Designing an antibody Fv against a DprA winged helix protein

The target was a DprA winged helix domain-containing protein from unclassified Acidobacteriota.

Target sequence: MQAEKPEAEQRNLLVAAALNGSEKKLYELLNTEEPLVIDDIVERSGLNSSEVLATLFTLEMKGIIRQLPGKQFSKVLL

Starting Fv, numbered sequentially along each chain: VH: QVQLQESGPGLVAPSQSLSITCTVSGFSLTSYRVNWVRQPPGKGLEWLGMIMASGGTVYNSALKSRLSISKDNSKSQVFLKMNSLHTDDTARYYCARLIQFYLDYWGQGTTVTVSS VL: DIVLTQSPASLSASVGETVTITCRASGNINNNLAWYQQKQGKSPQLLVYYASNLADGVPSRFSGSGSGTQYSLKINSLQPDDFGSYYCQHIDNGLTFGGGTKLEIK

Predicted complex (target, then binder):
Amino acid sequence: MQAEKPEAEQRNLLVAAALNGSEKKLYELLNTEEPLVIDDIVERSGLNSSEVLATLFTLEMKGIIRQLPGKQFSKVLL
Amino acid sequence: QVQLQESGPGLVAPSQSLSITCTVSGFSLTSYRVNWVRQPPGKGLEWLGMIMASGGTVYNSALKSRLSISKDNSKSQVFLKMNSLHTDDTARYYCARLIQFYLDYWGQGTTVTVSS
Amino acid sequence: DIVLTQSPASLSASVGETVTITCRASGNINNNLAWYQQKQGKSPQLLVYYASNLADGVPSRFSGSGSGTQYSLKINSLQPDDFGSYYCQHIDNGLTFGGGTKLEIK
Repeated sequence: MQAEKPEAEQRNLLVAAALNGSEKKLYELLNTEEPLVIDDIVERSGLNSSEVLATLFTLEMKGIIRQLPGKQFSKVLL
Repeated sequence: QVQLQESGPGLVAPSQSLSITCTVSGFSLTSYRVNWVRQPPGKGLEWLGMIMASGGTVYNSALKSRLSISKDNSKSQVFLKMNSLHTDDTARYYCARLIQFYLDYWGQGTTVTVSS
Repeated sequence: DIVLTQSPASLSASVGETVTITCRASGNINNNLAWYQQKQGKSPQLLVYYASNLADGVPSRFSGSGSGTQYSLKINSLQPDDFGSYYCQHIDNGLTFGGGTKLEIK
């Protein structure tokens, strides 16, 4: 149900395969359509707030997520 | 069309500062990261740093004390400043867009010569 | 920090030959490796992403492979347009490039 653009889905799967630990956990919680706020990410991941913030910084640096207004996060659009 | 274009001073004296502007089009600096990479004549690529969509910066640790990267989102411009230049800083300087781990679009680069 | 070691540093080859360039990482990078092509006097261009996926417009005579710490770029049936320099790249606490491989016409 989520294969609207097979090429984009393939690239997102490759990204997930390159990640480990908390990075992979957070990346797989996010999506391209409905951004999540930090509080939701903390709740869903079970990680503490400072680990979530550090991990989101690393994911942003790697160019695989984006930050939206209101401290919301989603996967990068292609 | 995604494009990046560097503009710099060309020739700079040692001990002075270098300022280069990267002007981008076809994408928003509020959504994508831009990296700086340099290449000395006849040598390989050296990453200098990046500025993230959020405005956060990451630098090559060996050069961090001399580097500053900033941007103006409304002008679609990213700025590189390097202080205390040496002749070894002679290089072609590129800006490039990062998406999903990799640099998908590069500017043409601008050559900076630091002459003693 | 991950270090990328490319070999050879340079090689000469003729049109029509097949060549292989290698990139070795100092630790496991989970296929998170790109290859860039830089023709003489031009900017680098993305050639391969995630170790084995060709960027748009890249001819199928290019192929990337590898896993763990060892990666390769293979160019089948060299064309005149393929001569130039090749760089591998990984991102960790910043971007790291290999030292480059210069491919020259024999």

All structures were computed, so every effect on binding is a prediction rather than a measurement.

1. The first variant carried light N53→S/D92→N. Light N53 in CDR-L2 had grazed target L14, and light D92 in CDR-L3 had grazed target M61 and K62. Predicted affinity was essentially unchanged, and the starting design remained the running best. The replacements made the same marginal contacts, suggesting that neither original side chain contributed much.

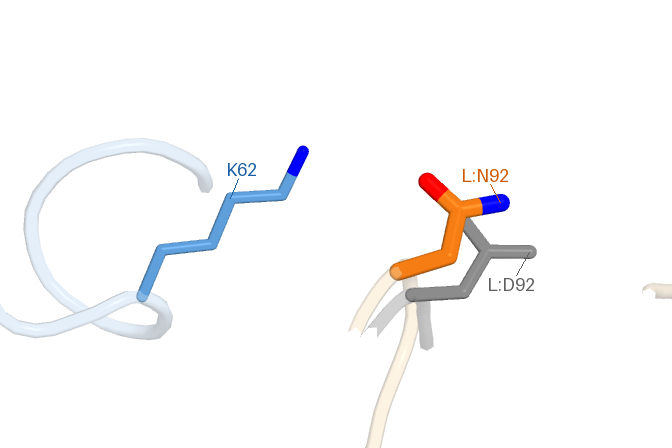
Light D92→N beside target K62, with the old side chain gray, the new one orange and the target blue. In every panel, a dashed line is a polar contact in that particular model; a bond that most other predictions lack is treated as absent in the text.

2. Heavy M52→Y/Q100→K altered two loops. Heavy M52 in CDR-H2 had rested against target F57, E60 and M61, while heavy Q100 in CDR-H3 had hydrogen-bonded to target R11, N12 and G63. The variant underperformed badly in silico and was dropped. It gave no reliable binding geometry, so crowding by the rigid tyrosine ring and loss of the glutamine's bonds were only possibilities.

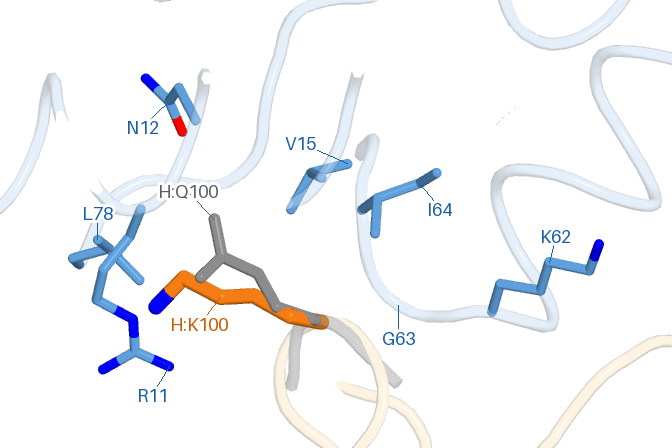
Heavy Q100→K, overlaid on the earlier pose, near target R11, N12 and V15.

3. In heavy M50→W/M52→K with light Y49→D, both methionines had touched target M61, and the framework tyrosine had lain against target R11. Predicted affinity was far lower. The Fv could not be placed with confidence. Adding bulk and charge to a largely nonpolar contact may have been costly, but no single change could be blamed.

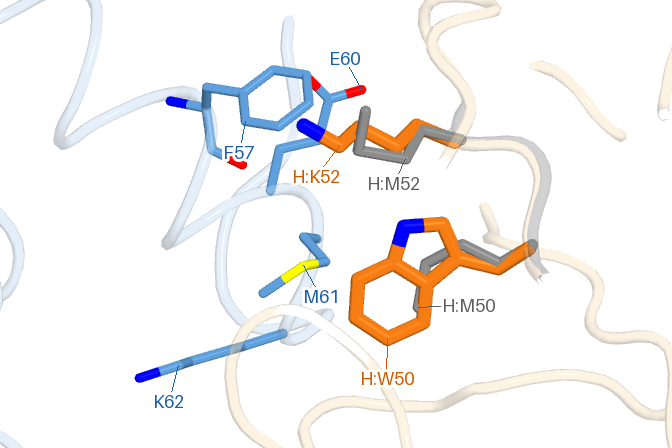
Heavy M50→W/M52→K, overlaid on the earlier pose, near target F57, E60 and M61.

4. Heavy F101→T replaced a CDR-H3 residue that had contacted target V15, A18, L19, K62 and I64 and bonded to the K62 backbone. The change was predicted to strengthen binding and entered the running best. Threonine touched only target K62, so its own contacts did not explain the gain. The Fv may have settled differently without the ring: heavy Y32 now reached target L78, heavy I99 reached target R11, and heavy R33 traded a bond to the backbone of target I65 for one to that of M61.

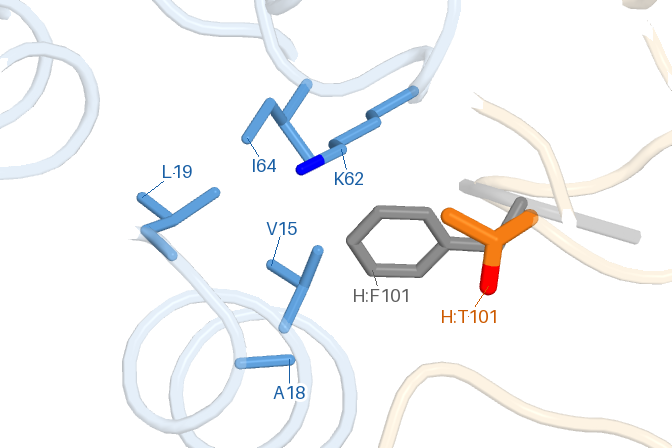
Heavy F101→T among target V15, A18, L19, K62 and I64.

5. Next door, heavy Q100→P replaced a glutamine that had bonded to target R11 and N12 and leaned on V15 and I64. The predicted effect was strongly negative. No dependable pose emerged. Proline lacks both the side-chain amide and a backbone NH, and its ring probably restricted the loop's shape as well.

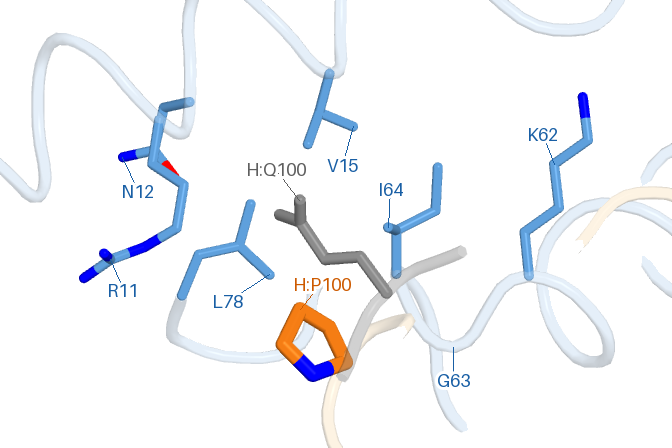
Heavy Q100→P near target R11, N12, V15 and I64.

6. Heavy R33→F/Y102→R came with light Y49→G. Heavy R33 in CDR-H1 had hydrogen-bonded to the backbone of target E60 and M61, while the heavy and light tyrosines had brushed target R11 and L14, respectively. The variant underperformed the running best in silico. Phenylalanine lay against target E60, G63 and R66, the new arginine skimmed target L78, and glycine made no lasting contact. One plausible cost was that phenylalanine could not donate the backbone hydrogen bonds.

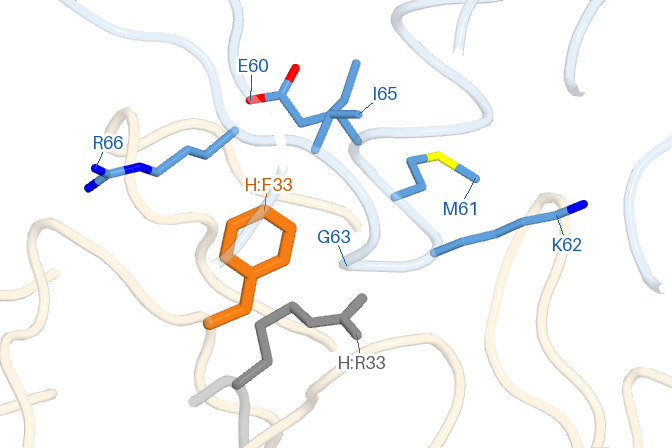
Heavy R33→F near target E60, M61, G63 and R66.

7. Heavy Y102→L with light Y49→D replaced the same two tyrosines at the fringes of target R11 and L14. Together they were predicted to destabilize the complex severely. There was no trustworthy pose, and such faint original contacts did not explain the loss. The rings may have helped support the antibody's own loops.

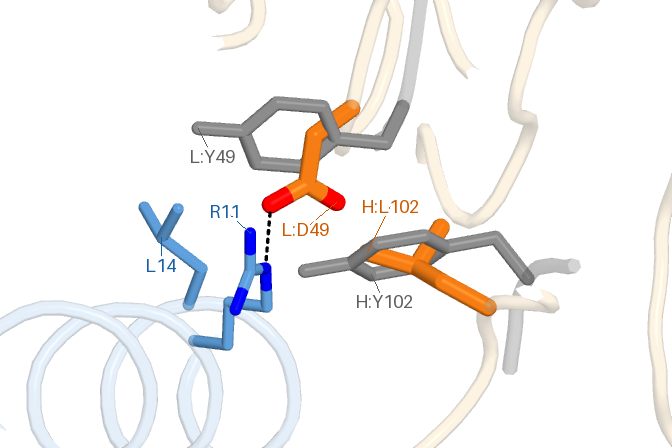
Light Y49→D and heavy Y102→L near target R11 and L14.

8. Heavy S31→E/R33→N was combined with light I91→L. Heavy S31 had grazed target L78, heavy R33 had held the backbone of target E60 and M61, and light I91 had touched target M61. Predicted affinity was lower, so the running best stood. Asparagine preserved both backbone bonds, glutamate only brushed target R66, and leucine met target K62. The preserved bonds hinted that the cost lay elsewhere.

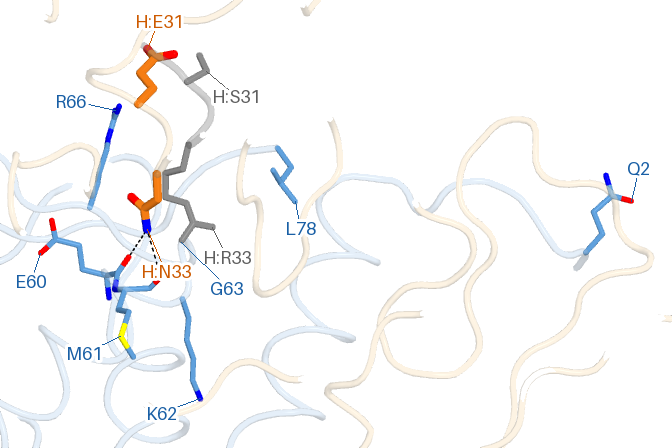
Heavy S31→E/R33→N near target E60, M61, R66 and L78.

9. Heavy T30→W with light Y49→L/D92→L changed the rim of the interface. Heavy T30 had made no persistent contact, and light Y49 and D92 had only skimmed target L14 and M61, respectively. The set was predicted to weaken binding greatly. Without a credible model of the complex, the cause remained unclear.

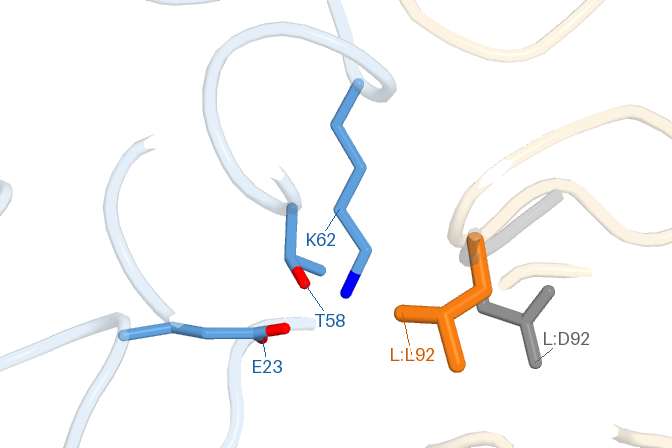
Light D92→L, overlaid on the earlier pose, near target E23, T58 and K62.

10. Heavy T30→W/Q100→N paired the same rim change with a shorter amide, where glutamine had reached target R11, N12, V15 and I64. Predicted affinity was much lower, and the pose was unresolved. Asparagine may have fallen short of those partners, although the tryptophan could equally have been responsible.

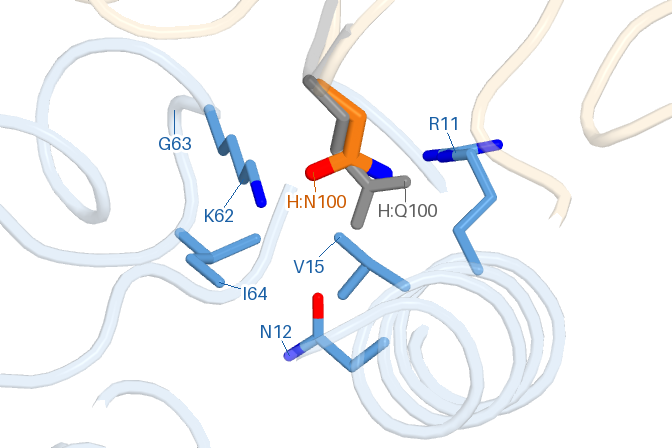
Heavy Q100→N, overlaid on the earlier pose, near target R11, N12 and I64.

11. In heavy R33→N/G56→N, the arginine had bonded to the backbone of target E60 and M61, while the CDR-H2 glycine had no regular partner. This variant outperformed in silico and became the running best. Heavy N33 kept both bonds, and heavy N56 lay against target F57 while hydrogen-bonding to target E60 and Q67, as suits an amide that can both donate and accept. Heavy S54 also regained a bond to target E60, but that had happened in variant 8 too. Heavy N56 was therefore the likelier source of the gain, though it was not tested alone.

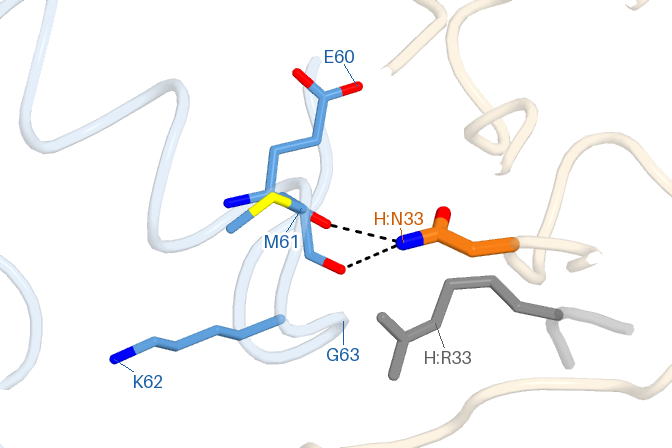
Heavy R33→N beside target E60, M61, K62 and G63.

12. Heavy Q100→R/T101→M was joined by light N30→Y. Heavy Q100 had bonded to target R11 and G63, heavy T101 had contacted target K62 and I64, and light N30 in CDR-L1 had touched target A18. The predicted effect was about neutral, and the changes were not kept. Methionine added target V15 and L19, and tyrosine added target L19 and N20. Arginine stretched along target V15, I64 and L78 but brought its positive charge near target R11, which lost its bonds to heavy Y102 and light Y49. Extra packing may have offset the polar losses.

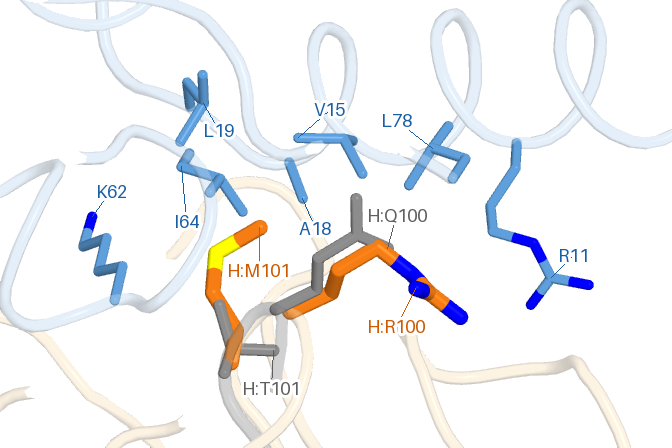
Heavy Q100→R/T101→M among target R11, V15, L19, I64 and L78.

13. Heavy S31→E/Q100→R with light N30→Y revisited the contacts at target R11, G63 and A18, and replaced a serine whose backbone had bonded to target R66. The combination was predicted to weaken binding. Glutamate formed no salt bridge with target R66, arginine again approached target R11, and tyrosine touched target A18 and N20. With the serine's bond gone and no methionine at heavy 101, there was perhaps too little to compensate for the repulsion.

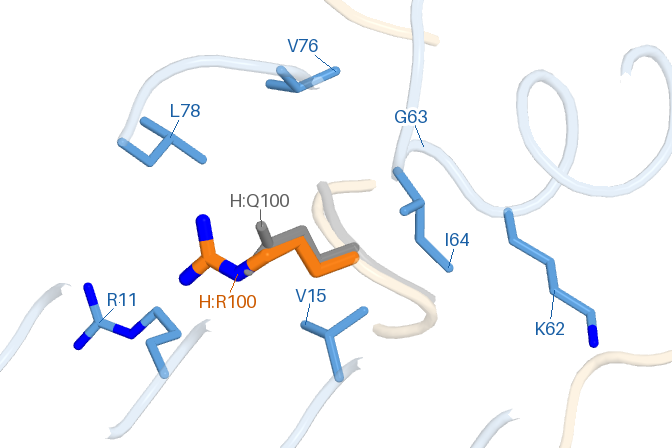
Heavy Q100→R near target R11, V15, G63 and L78.

14. Heavy S31→R with light N30→L/Y49→W replaced residues that had, respectively, bonded to target R66, touched target A18 and bonded to target R11. The predicted effect was negative. Arginine sat near the like charge of target R66, leucine still touched target A18, and tryptophan covered target R11 and L14 without a hydrogen bond. Repulsion and lost bonds, including that from heavy Q100 to target G63, probably outweighed the added contacts.

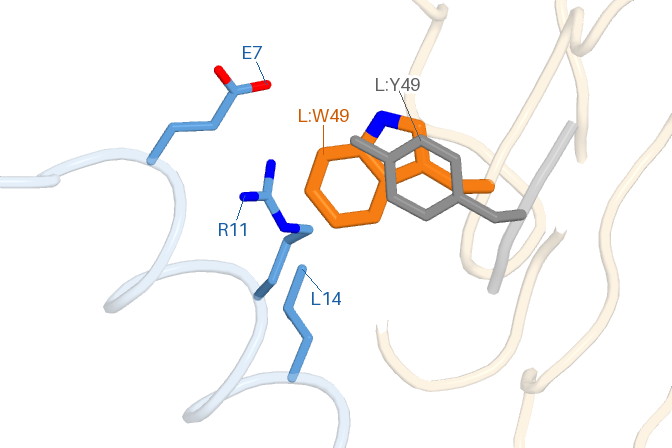
Light Y49→W near target E7, R11 and L14.

15. In heavy V58→A/Q100→R/T101→M, the CDR-H2 valine had rested on target F57 and M61, and the CDR-H3 pair had bonded to target R11, G63 and K62. The changes were predicted to stabilize the complex, and all entered the running best. Alanine kept both of valine's partners. Arginine lay along target V15, I64 and L78, still close to R11, while methionine contacted target V15, A18, L19 and K62 and retained the K62 backbone bond. Variant 12 had the same pair, so the advantage presumably came from trimming heavy 58, keeping light N30, or both.

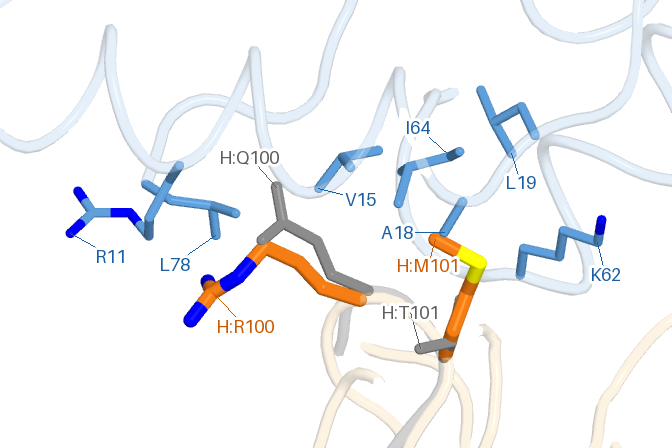
Heavy Q100→R/T101→M among target R11, V15, A18, L19 and K62.

16. Heavy R100→E/M101→V came with light N30→V. The arginine had faced target R11, the methionine had spanned target V15, A18, L19 and K62, and the asparagine had touched target A18. Predicted affinity was lower, and the variant was set aside. Glutamate formed a salt bridge with target R11 but lost V15, heavy V101 contacted only target K62, and light V30 stayed on target A18. Complementary charge apparently did not repay the lost nonpolar contact.

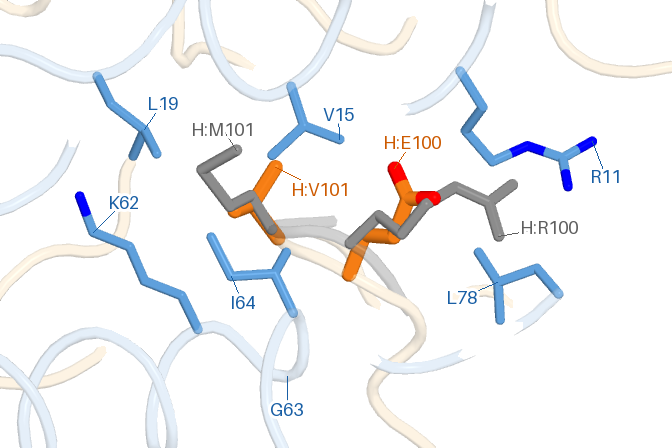
Heavy R100→E/M101→V near target R11, V15, L19 and K62.

The best design overall was variant 15, carrying heavy R33→N/G56→N/V58→A/Q100→R/F101→M and the original light chain. Its predicted affinity was far higher than the starting design's, and its interface was modeled with confidence.

Final Fv: VH: QVQLQESGPGLVAPSQSLSITCTVSGFSLTSYNVNWVRQPPGKGLEWLGMIMASGNTAYNSALKSRLSISKDNSKSQVFLKMNSLHTDDTARYYCARLIRMYLDYWGQGTTVTVSS VL: DIVLTQSPASLSASVGETVTITCRASGNINNNLAWYQQKQGKSPQLLVYYASNLADGVPSRFSGSGSGTQYSLKINSLQPDDFGSYYCQHIDNGLTFGGGTKLEIK

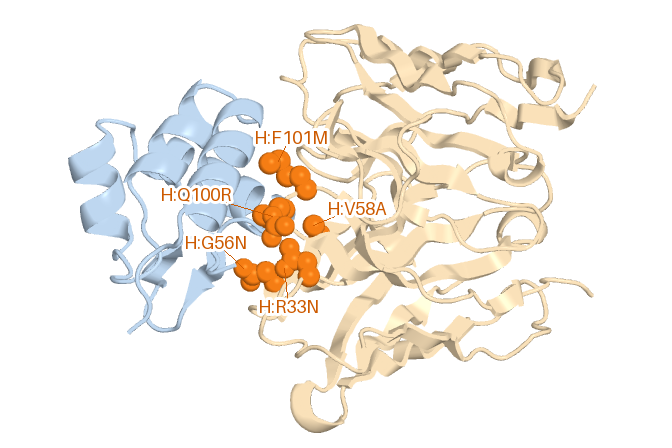
The whole final complex, with the target pale blue, the binder pale orange and side chains that differ from the start as orange spheres.

Against this target, the predictions favored nonpolar cover over target F57 and M61, supplied by heavy M50, M52 and a small A58. Around it they favored compact hydrogen-bonding side chains: heavy N33 for the backbone of target E60 and M61, heavy S54 for target E60, and heavy N56 for target E60 and Q67. In CDR-H3, long flexible side chains at heavy 100 and 101 covered target V15, A18, L19, K62, I64 and L78, although their benefit depended on accompanying changes, and threonine was preferred to phenylalanine at heavy 101. Light N30, Y50, I91 and N93 completed the interface at target A18, L14, K62 and T58, respectively.

The predictions most clearly disfavored proline at heavy 100. On the weaker evidence of combined changes, they also argued against charge at heavy 31, an aromatic ring at heavy 33, and replacing heavy M52 or light Y49.